# Shaping a nanobody against a Cro/CI family regulator

The site on this bacterial Cro/CI family transcriptional regulator posed a problem of mixed chemistry. Aromatic and aliphatic side chains lay among acidic and basic ones, across helices and loops. A binder had to cover the nonpolar surface while accommodating the charges around it.

Target sequence: MPIAVKLGVMMAERNVKSKDLAAYIGITEANLSLLKQGKVKGVRFETLEKICEFLDCEPGDILRIDRRGSSEQTD

Starting nanobody (VHH): QVQLVESGGGLVQPGGSLRLSCAASGSFERIFKMGWYRQAPGEQRESVASMFEQGGTRYADSVKGRFTISRDNAKNTVALQMNSLKPEDTAVYYCHAIILVEDKFESYWGQGTQVTVSS

Predicted complex (target, then binder):
Amino acid sequence: MPIAVKLGVMMAERNVKSKDLAAYIGITEANLSLLKQGKVKGVRFETLEKICEFLDCEPGDILRIDRRGSSEQTD
Amino acid sequence: QVQLVESGGGLVQPGGSLRLSCAASGSFERIFKMGWYRQAPGEQRESVASMFEQGGTRYADSVKGRFTISRDNAKNTVALQMNSLKPEDTAVYYCHAIILVEDKFESYWGQGTQVTVSS
């Protein structure tokens, strides 16, 4: 099942620049871009905690199961 | 040096109200977010309410409709009006802010203020 990553939407809603968030959570802007696109195999709990602190959200606001994608991928 | 100074805690009966206040002081460029976390004994710290610099707010589900966060930009202050208080609201309440200082956002915390809801 694919995971939908809503980080980019939340950053836009709060007018957050990639440079600032990447610096805050301690990753490169390139790695943040991959995370925003869902092109990562995981995210550290520490990173997720800092993102949620910055944006005041829960992990489930950022990471969602994309059930439409799941249906399309079955046999 | 940035400091968050909070006030307004205390003891109150169920159904009562309290108003918490937090002011940011010191040398900083701008405040991205100010708000409140709380931690009860034996529990993890949780976000209660936040005010973002663009005017948006966020509330924990457990306090929606009972708590209201407000802002005074002239004094870099947020207040949390807590109504219809319940025993489960008992916790230490911490002011929290994310503030731009020397081109870098950093997290700042107040000292905490005890809120006790008991008959």

All structures and outcomes here were computed, and no affinity was measured. Numbering is sequential along each chain rather than by an antibody scheme. Mutations always refer to the nanobody, and each mutant was compared with the baseline, the best design up to that point.

## E106F

Nanobody E106, in CDR3, only grazed target Y24. With phenylalanine there, the mutant was inferior by the score. The ring found no lasting contact, so the mutation probably traded a well-solvated charge for exposed hydrophobic surface.

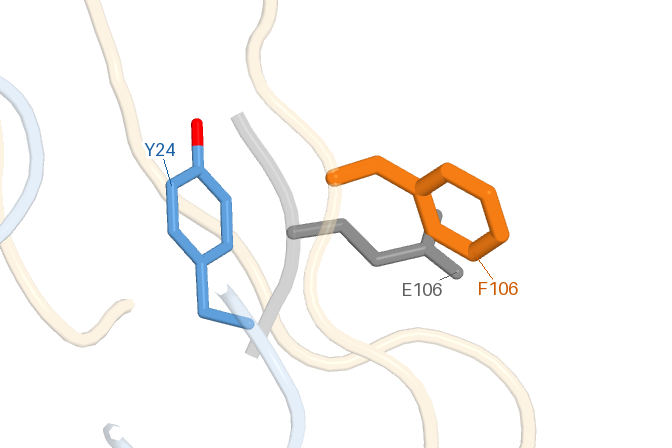
E106F beside target Y24, with the old side chain in gray, the new one in orange and target residues in blue. Dashes in these pictures mark polar contacts in a single prediction; a bond that most other predictions lack is treated as absent in the text.

## H96Y

In CDR3, H96 packed against target E53 and hydrogen-bonded to it. Tyrosine made a poorer predicted binder. It kept both interactions, so the contacts did not explain the decline.

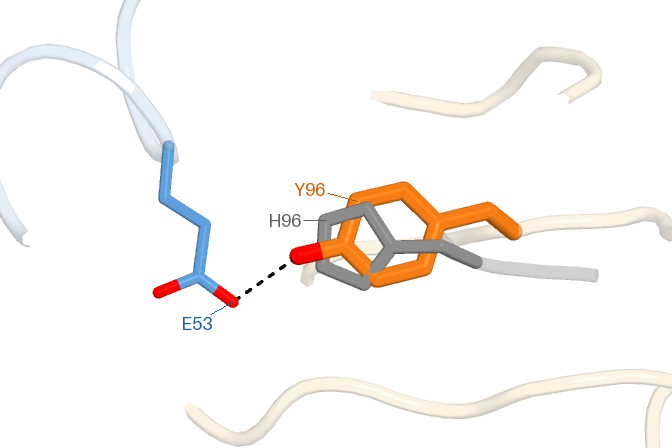
H96Y with target E53.

## S107Q

S107, also in CDR3, formed a hydrogen bond with target E53. The glutamine mutant was superior by the score and became the baseline. Its longer side chain bonded to both target E53 and Y24, and that reach plausibly outweighed the loss of the bond from nanobody H96 to target E53. Nanobody R30 also gained a salt bridge to target D20, but it had done so in both earlier, poorer mutants too.

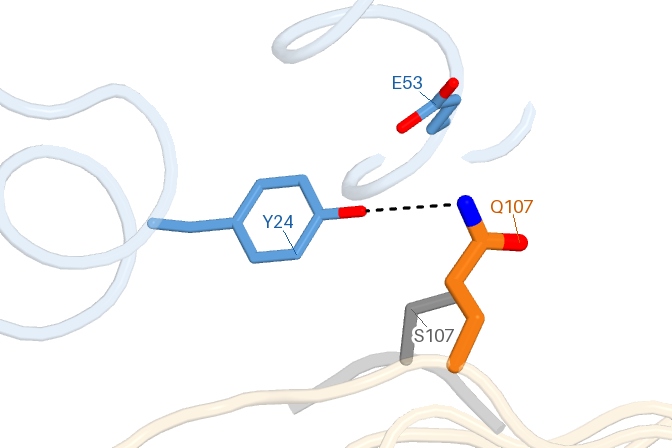
S107Q with target Y24 and E53.

## Q54P

Nanobody Q54, in CDR2, rested against N15 in a target loop. Replacing it with proline gave a poorer predicted binder. The packing on target N15 survived, but proline restricts the backbone and cannot donate a hydrogen bond, either of which may have hurt.

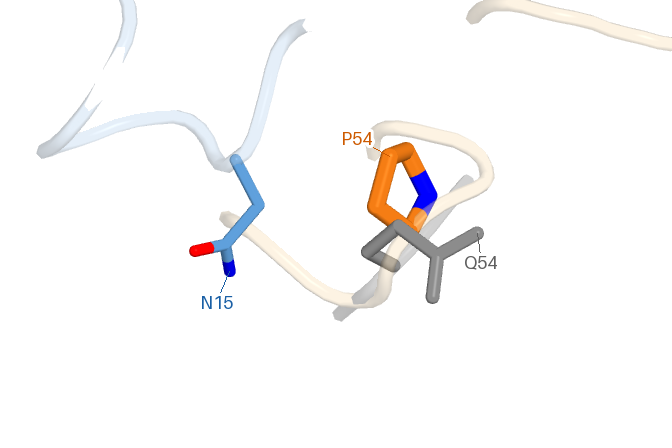
Q54P with target N15.

## Q54R

The same glutamine, lying on target N15, was next changed to arginine. This mutant was a better predicted binder and was carried forward. R54 added a backbone hydrogen bond with target N15 and extended its packing to target K17. These gains apparently offset having its positive charge near that lysine.

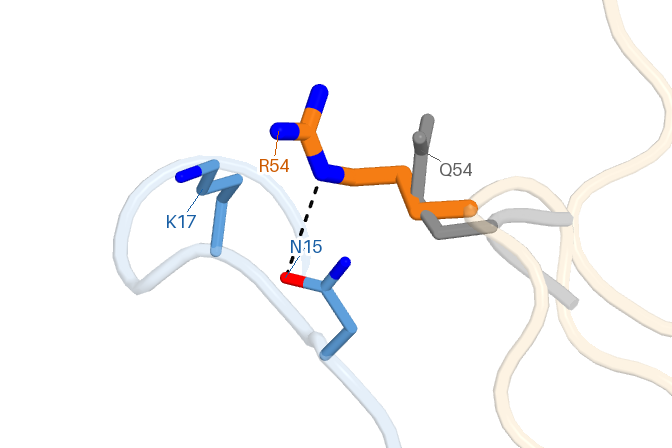
Q54R with target N15 and K17.

## F105V

F105 in CDR3 covered target D20, Y24 and F54. Valine left the score about level, and the baseline stayed. V105 packed on target A23 and Y24, while nanobody F32 shifted from target V16 to D20. A smaller hydrophobic group seemed sufficient here, even without reaching target F54.

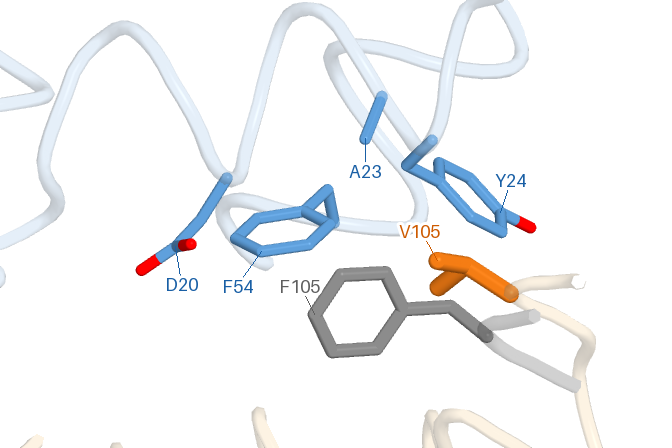
F105V with target D20, A23, Y24 and F54.

## F52A

The ring of F52, in CDR2, lay against target R14, V16 and L55. The alanine mutant was far inferior by the score. No reliable binding pose emerged, suggesting that the ring anchored the complex by covering the target's aliphatic side chains and the hydrocarbon stem of its arginine.

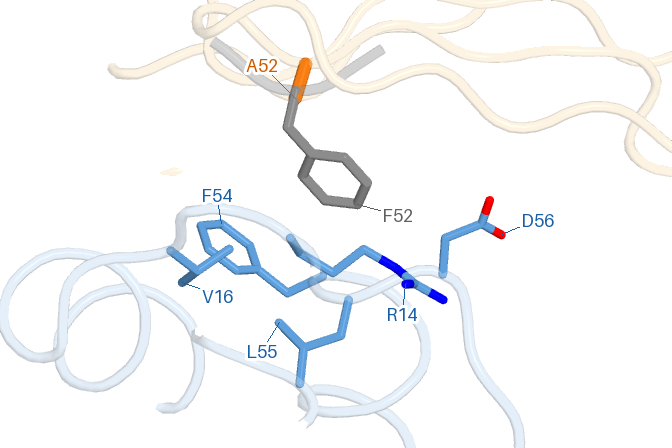
F52A with target R14, V16, F54, L55 and D56.

## I98L

I98 in CDR3 packed on the target's aromatic Y24 and F54. Its isomer leucine produced a much poorer predicted binder. L98 touched the same residues, so the contacts offered no explanation. Isoleucine branches closer to the backbone, and that shape may have fitted the rings or supported the loop better.

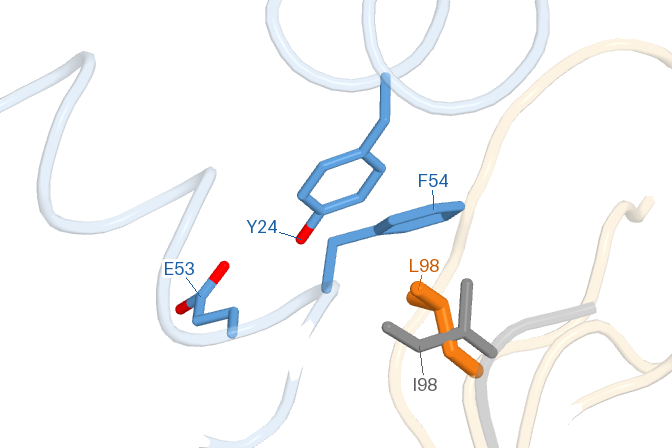
I98L with target Y24, E53 and F54.

## F105N

Asparagine was then placed at 105, where phenylalanine had contacted target D20, Y24 and F54. By the score, the result was greatly inferior. N105 retained only target Y24. Since the similarly sized valine had been tolerated, the likely problem was a polar amide against an aromatic surface.

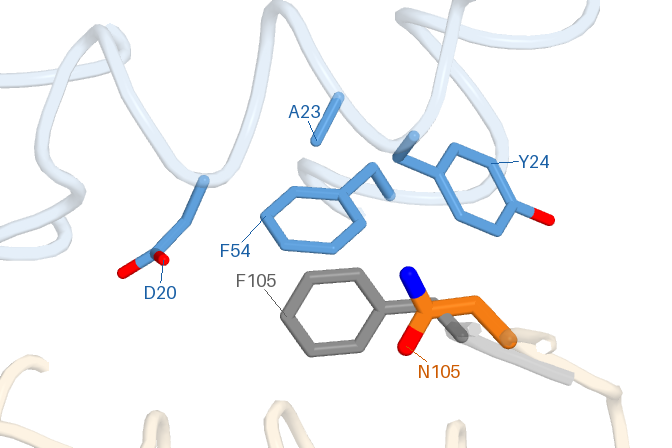
F105N with target D20, A23, Y24 and F54.

## I98G

Glycine removed the CDR3 side chain that sat on target Y24 and F54. This was a far poorer predicted binder. G98 made no persistent contact, and nanobody Q107 lost its bond to target E53. New hydrogen bonds from nanobody Y37 and R58 to target D56 evidently could not make up for the missing packing and a probably looser loop.

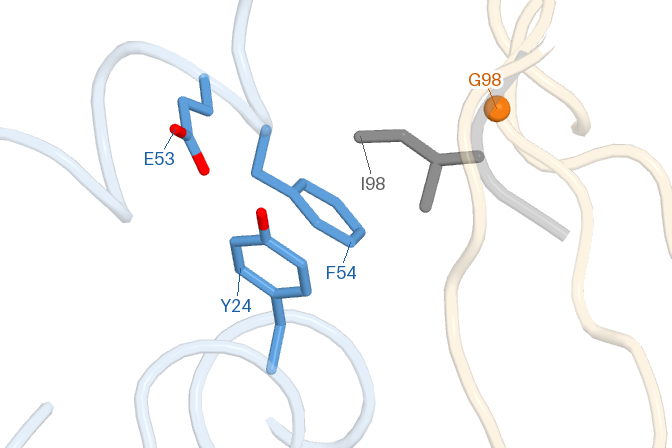
I98G with target Y24, E53 and F54.

## R54W

Nanobody R54 packed on target N15 and K17, with a backbone hydrogen bond to the former. Tryptophan there was inferior by a wide margin in the score. It lay on target R14 and N15 without that bond, and nanobody F52 lost touch with target V16. The rigid ring probably suited this polar edge badly and disturbed the packing nearby.

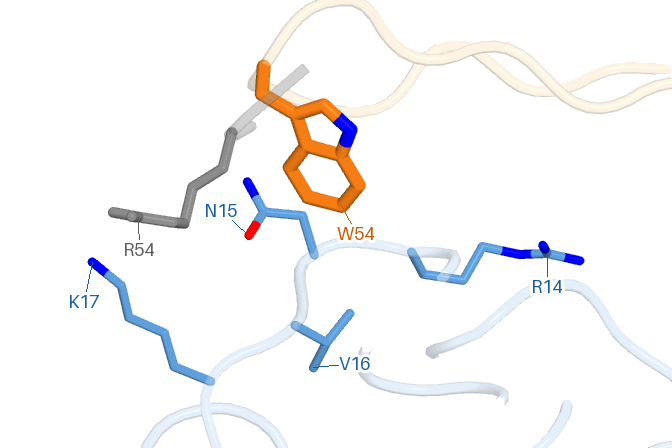
R54W with target R14, N15, V16 and K17.

## G56A

Nanobody G56, in CDR2, barely reached target E13 and R14. Alanine gave a better predicted binder, which became the new baseline. A56 packed on target R14, nanobody F52 gained contact with target D56, and nanobody Q107 recovered a bond to target Y24 that had lapsed. Nanobody R54 lost its backbone bond with target N15 but remained hydrogen-bonded to that residue. The methyl group likely filled a small gap and may have steadied the loop.

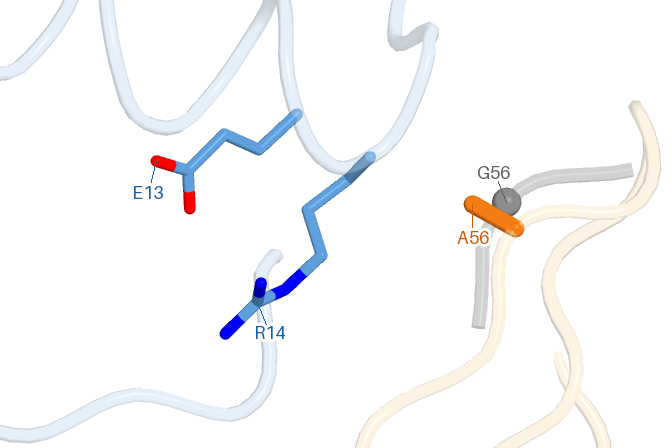
G56A with target E13 and R14.

## K33G

K33 in CDR1 donated a hydrogen bond to the backbone of target E53. The glycine mutant was markedly inferior by the score. It had no stable contact at this position, and nanobody F52 came away from target V16. The lysine's long reach to a backbone carbonyl appeared to help hold the interface in register.

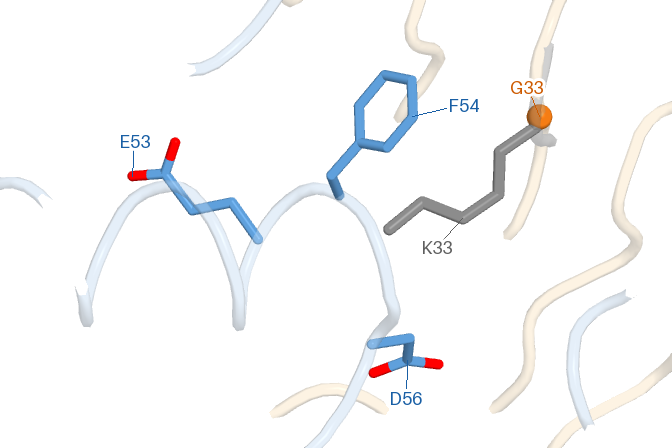
K33G with target E53, F54 and D56.

## F52W

In this baseline, nanobody F52 contacted target R14, V16, L55 and D56. Enlarging it to tryptophan yielded a poorer predicted binder. W52 gained a hydrogen bond to the backbone of target F54 but lost target V16, and nanobody R58 stopped packing on target R14. Taken with the alanine result, this suggested a space sized for phenylalanine.

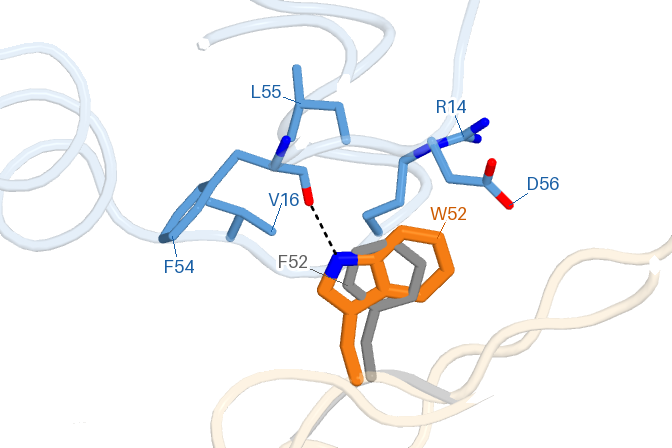
F52W with target R14, V16, F54, L55 and D56.

## R54S

Serine replaced the CDR2 arginine that hydrogen-bonded to target N15 and packed on both it and target K17. The mutant was comparable by the score, so arginine was retained. S54 still touched target N15 and bonded to the backbone of target R14. Neither length nor positive charge seemed necessary. Arginine and serine both formed a hydrogen bond to this part of the target, which glutamine, proline and tryptophan had not.

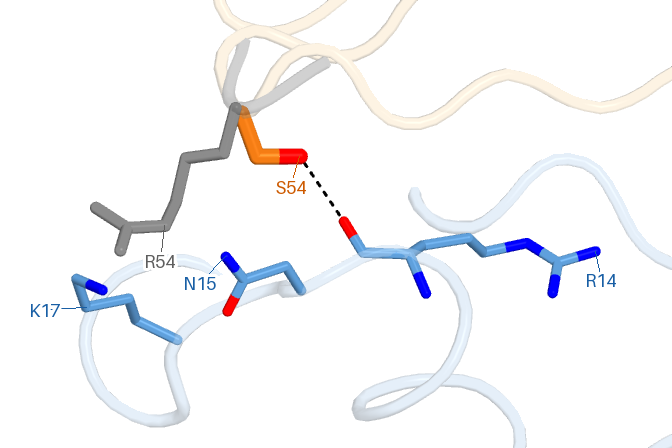
R54S with target R14, N15 and K17.

## K33L

Nanobody K33, with its bond to the backbone of target E53, was next exchanged for leucine. The outcome was a much poorer predicted binder. L33 merely brushed target E53 and F54. Because hydrophobic bulk fared badly just as glycine had, the lysine's charged, hydrogen-bonding tip was probably what mattered.

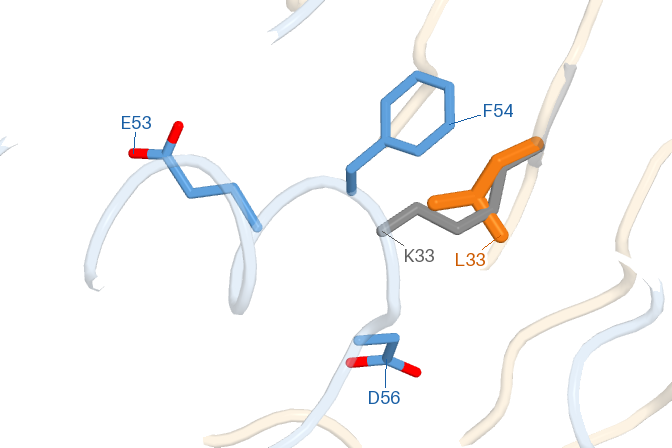
K33L with target E53, F54 and D56.

## R30Y

R30 in CDR1 formed a salt bridge with target D20. The score placed the tyrosine mutant as inferior. Y30 still hydrogen-bonded to target D20, and the nanobody's own E53 no longer sat close to that like charge. Even so, a neutral donor seemed a weaker partner for the aspartate than a cation.

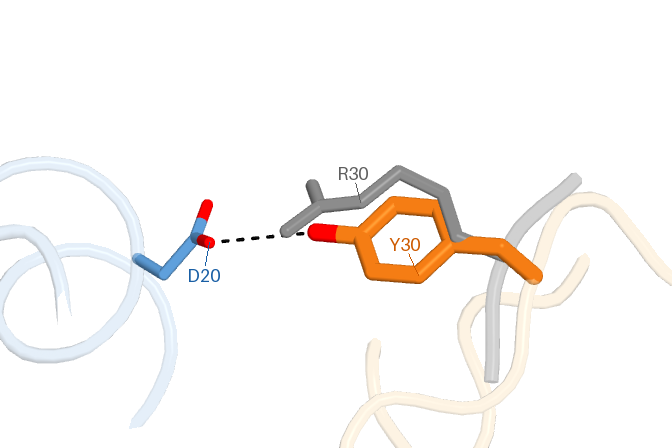
R30Y with target D20.

## F32I

Nanobody F32, in CDR1, packed on target V16 and F54. Isoleucine made an essentially equivalent predicted binder and was not adopted. I32 kept only target F54, while nanobody F105 moved from target F54 toward A23. This position apparently did not require an aromatic ring.

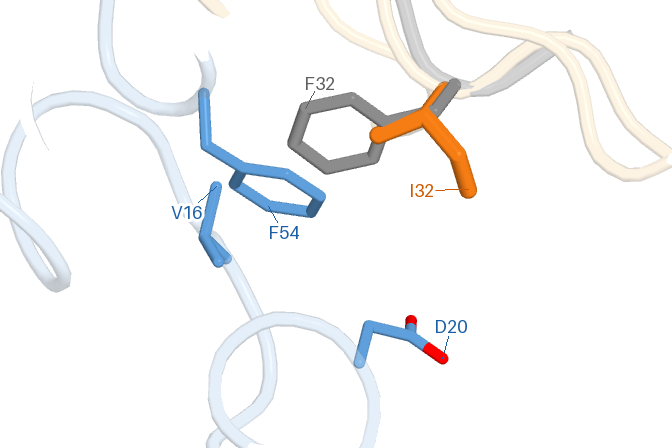
F32I with target V16, D20 and F54.

## F105W

Tryptophan was substituted for the CDR3 phenylalanine that spanned target D20, Y24 and F54. This mutant was inferior by the score. W105 kept the aromatic partners but lost target D20. Elsewhere, nanobody F52 left target V16, and nanobody R54 and Q107 lost their bonds to target N15 and Y24, respectively. The larger ring may have pushed the partners slightly out of alignment.

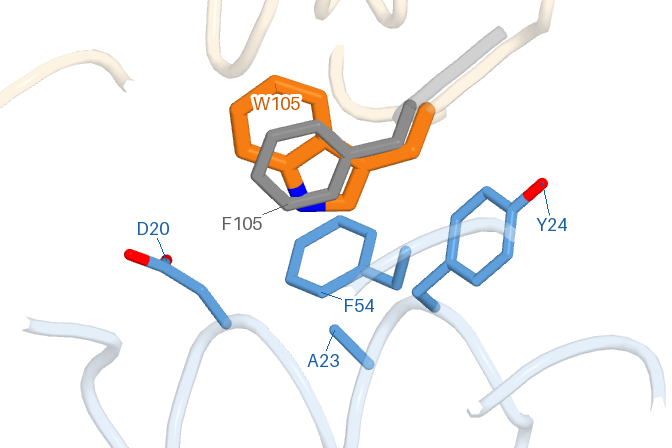
F105W with target D20, A23, Y24 and F54.

## The resulting design

The best design combined S107Q, Q54R and G56A. It was a far better predicted binder than the starting nanobody, and its interface was modelled with confidence.

Final sequence: QVQLVESGGGLVQPGGSLRLSCAASGSFERIFKMGWYRQAPGEQRESVASMFERGATRYADSVKGRFTISRDNAKNTVALQMNSLKPEDTAVYYCHAIILVEDKFEQYWGQGTQVTVSS

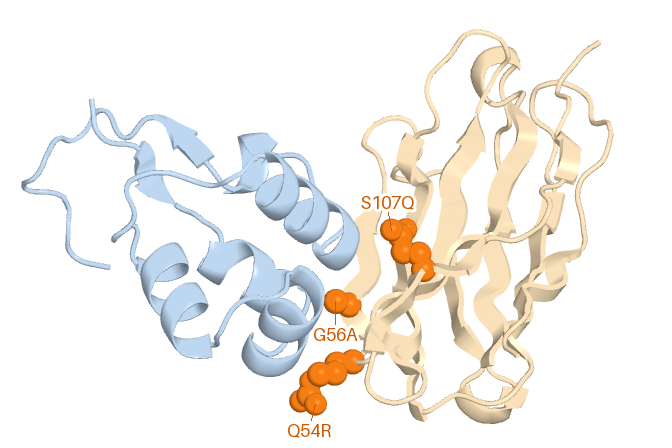
The whole final complex, with the target in pale blue, the nanobody in pale orange and the side chains that differ from the start as orange spheres.

## What the predictions favored at this site

The predictions favored a closely fitted hydrophobic center. Nanobody position 52 did best with phenylalanine against target R14, V16 and L55, and position 98 with isoleucine against target Y24 and F54. Even closely related replacements fared worse. Nanobody positions 105 and 32 were more forgiving, accepting valine and isoleucine, respectively, in place of phenylalanine.

Around that center, the preference was for polar groups that reached specific partners. These were nanobody K33 for the backbone of target E53, R30 for target D20, and Q107 for target Y24 and E53. Arginine or serine at nanobody position 54 suited the edge near target N15, and alanine at 56 added packing on target R14. Nanobody S47, S50 and R58 engaged target D56 in both the starting and final designs, though they were never mutated.

The predictions argued against removing the side chains at nanobody positions 33, 52 or 98, and against leucine at 33 or 98, asparagine at 105 and proline at 54. Extra aromatic bulk was also disfavored: tryptophan at 52, 54 or 105, tyrosine at 30 or 96, and phenylalanine at 106 all gave poorer predicted binders.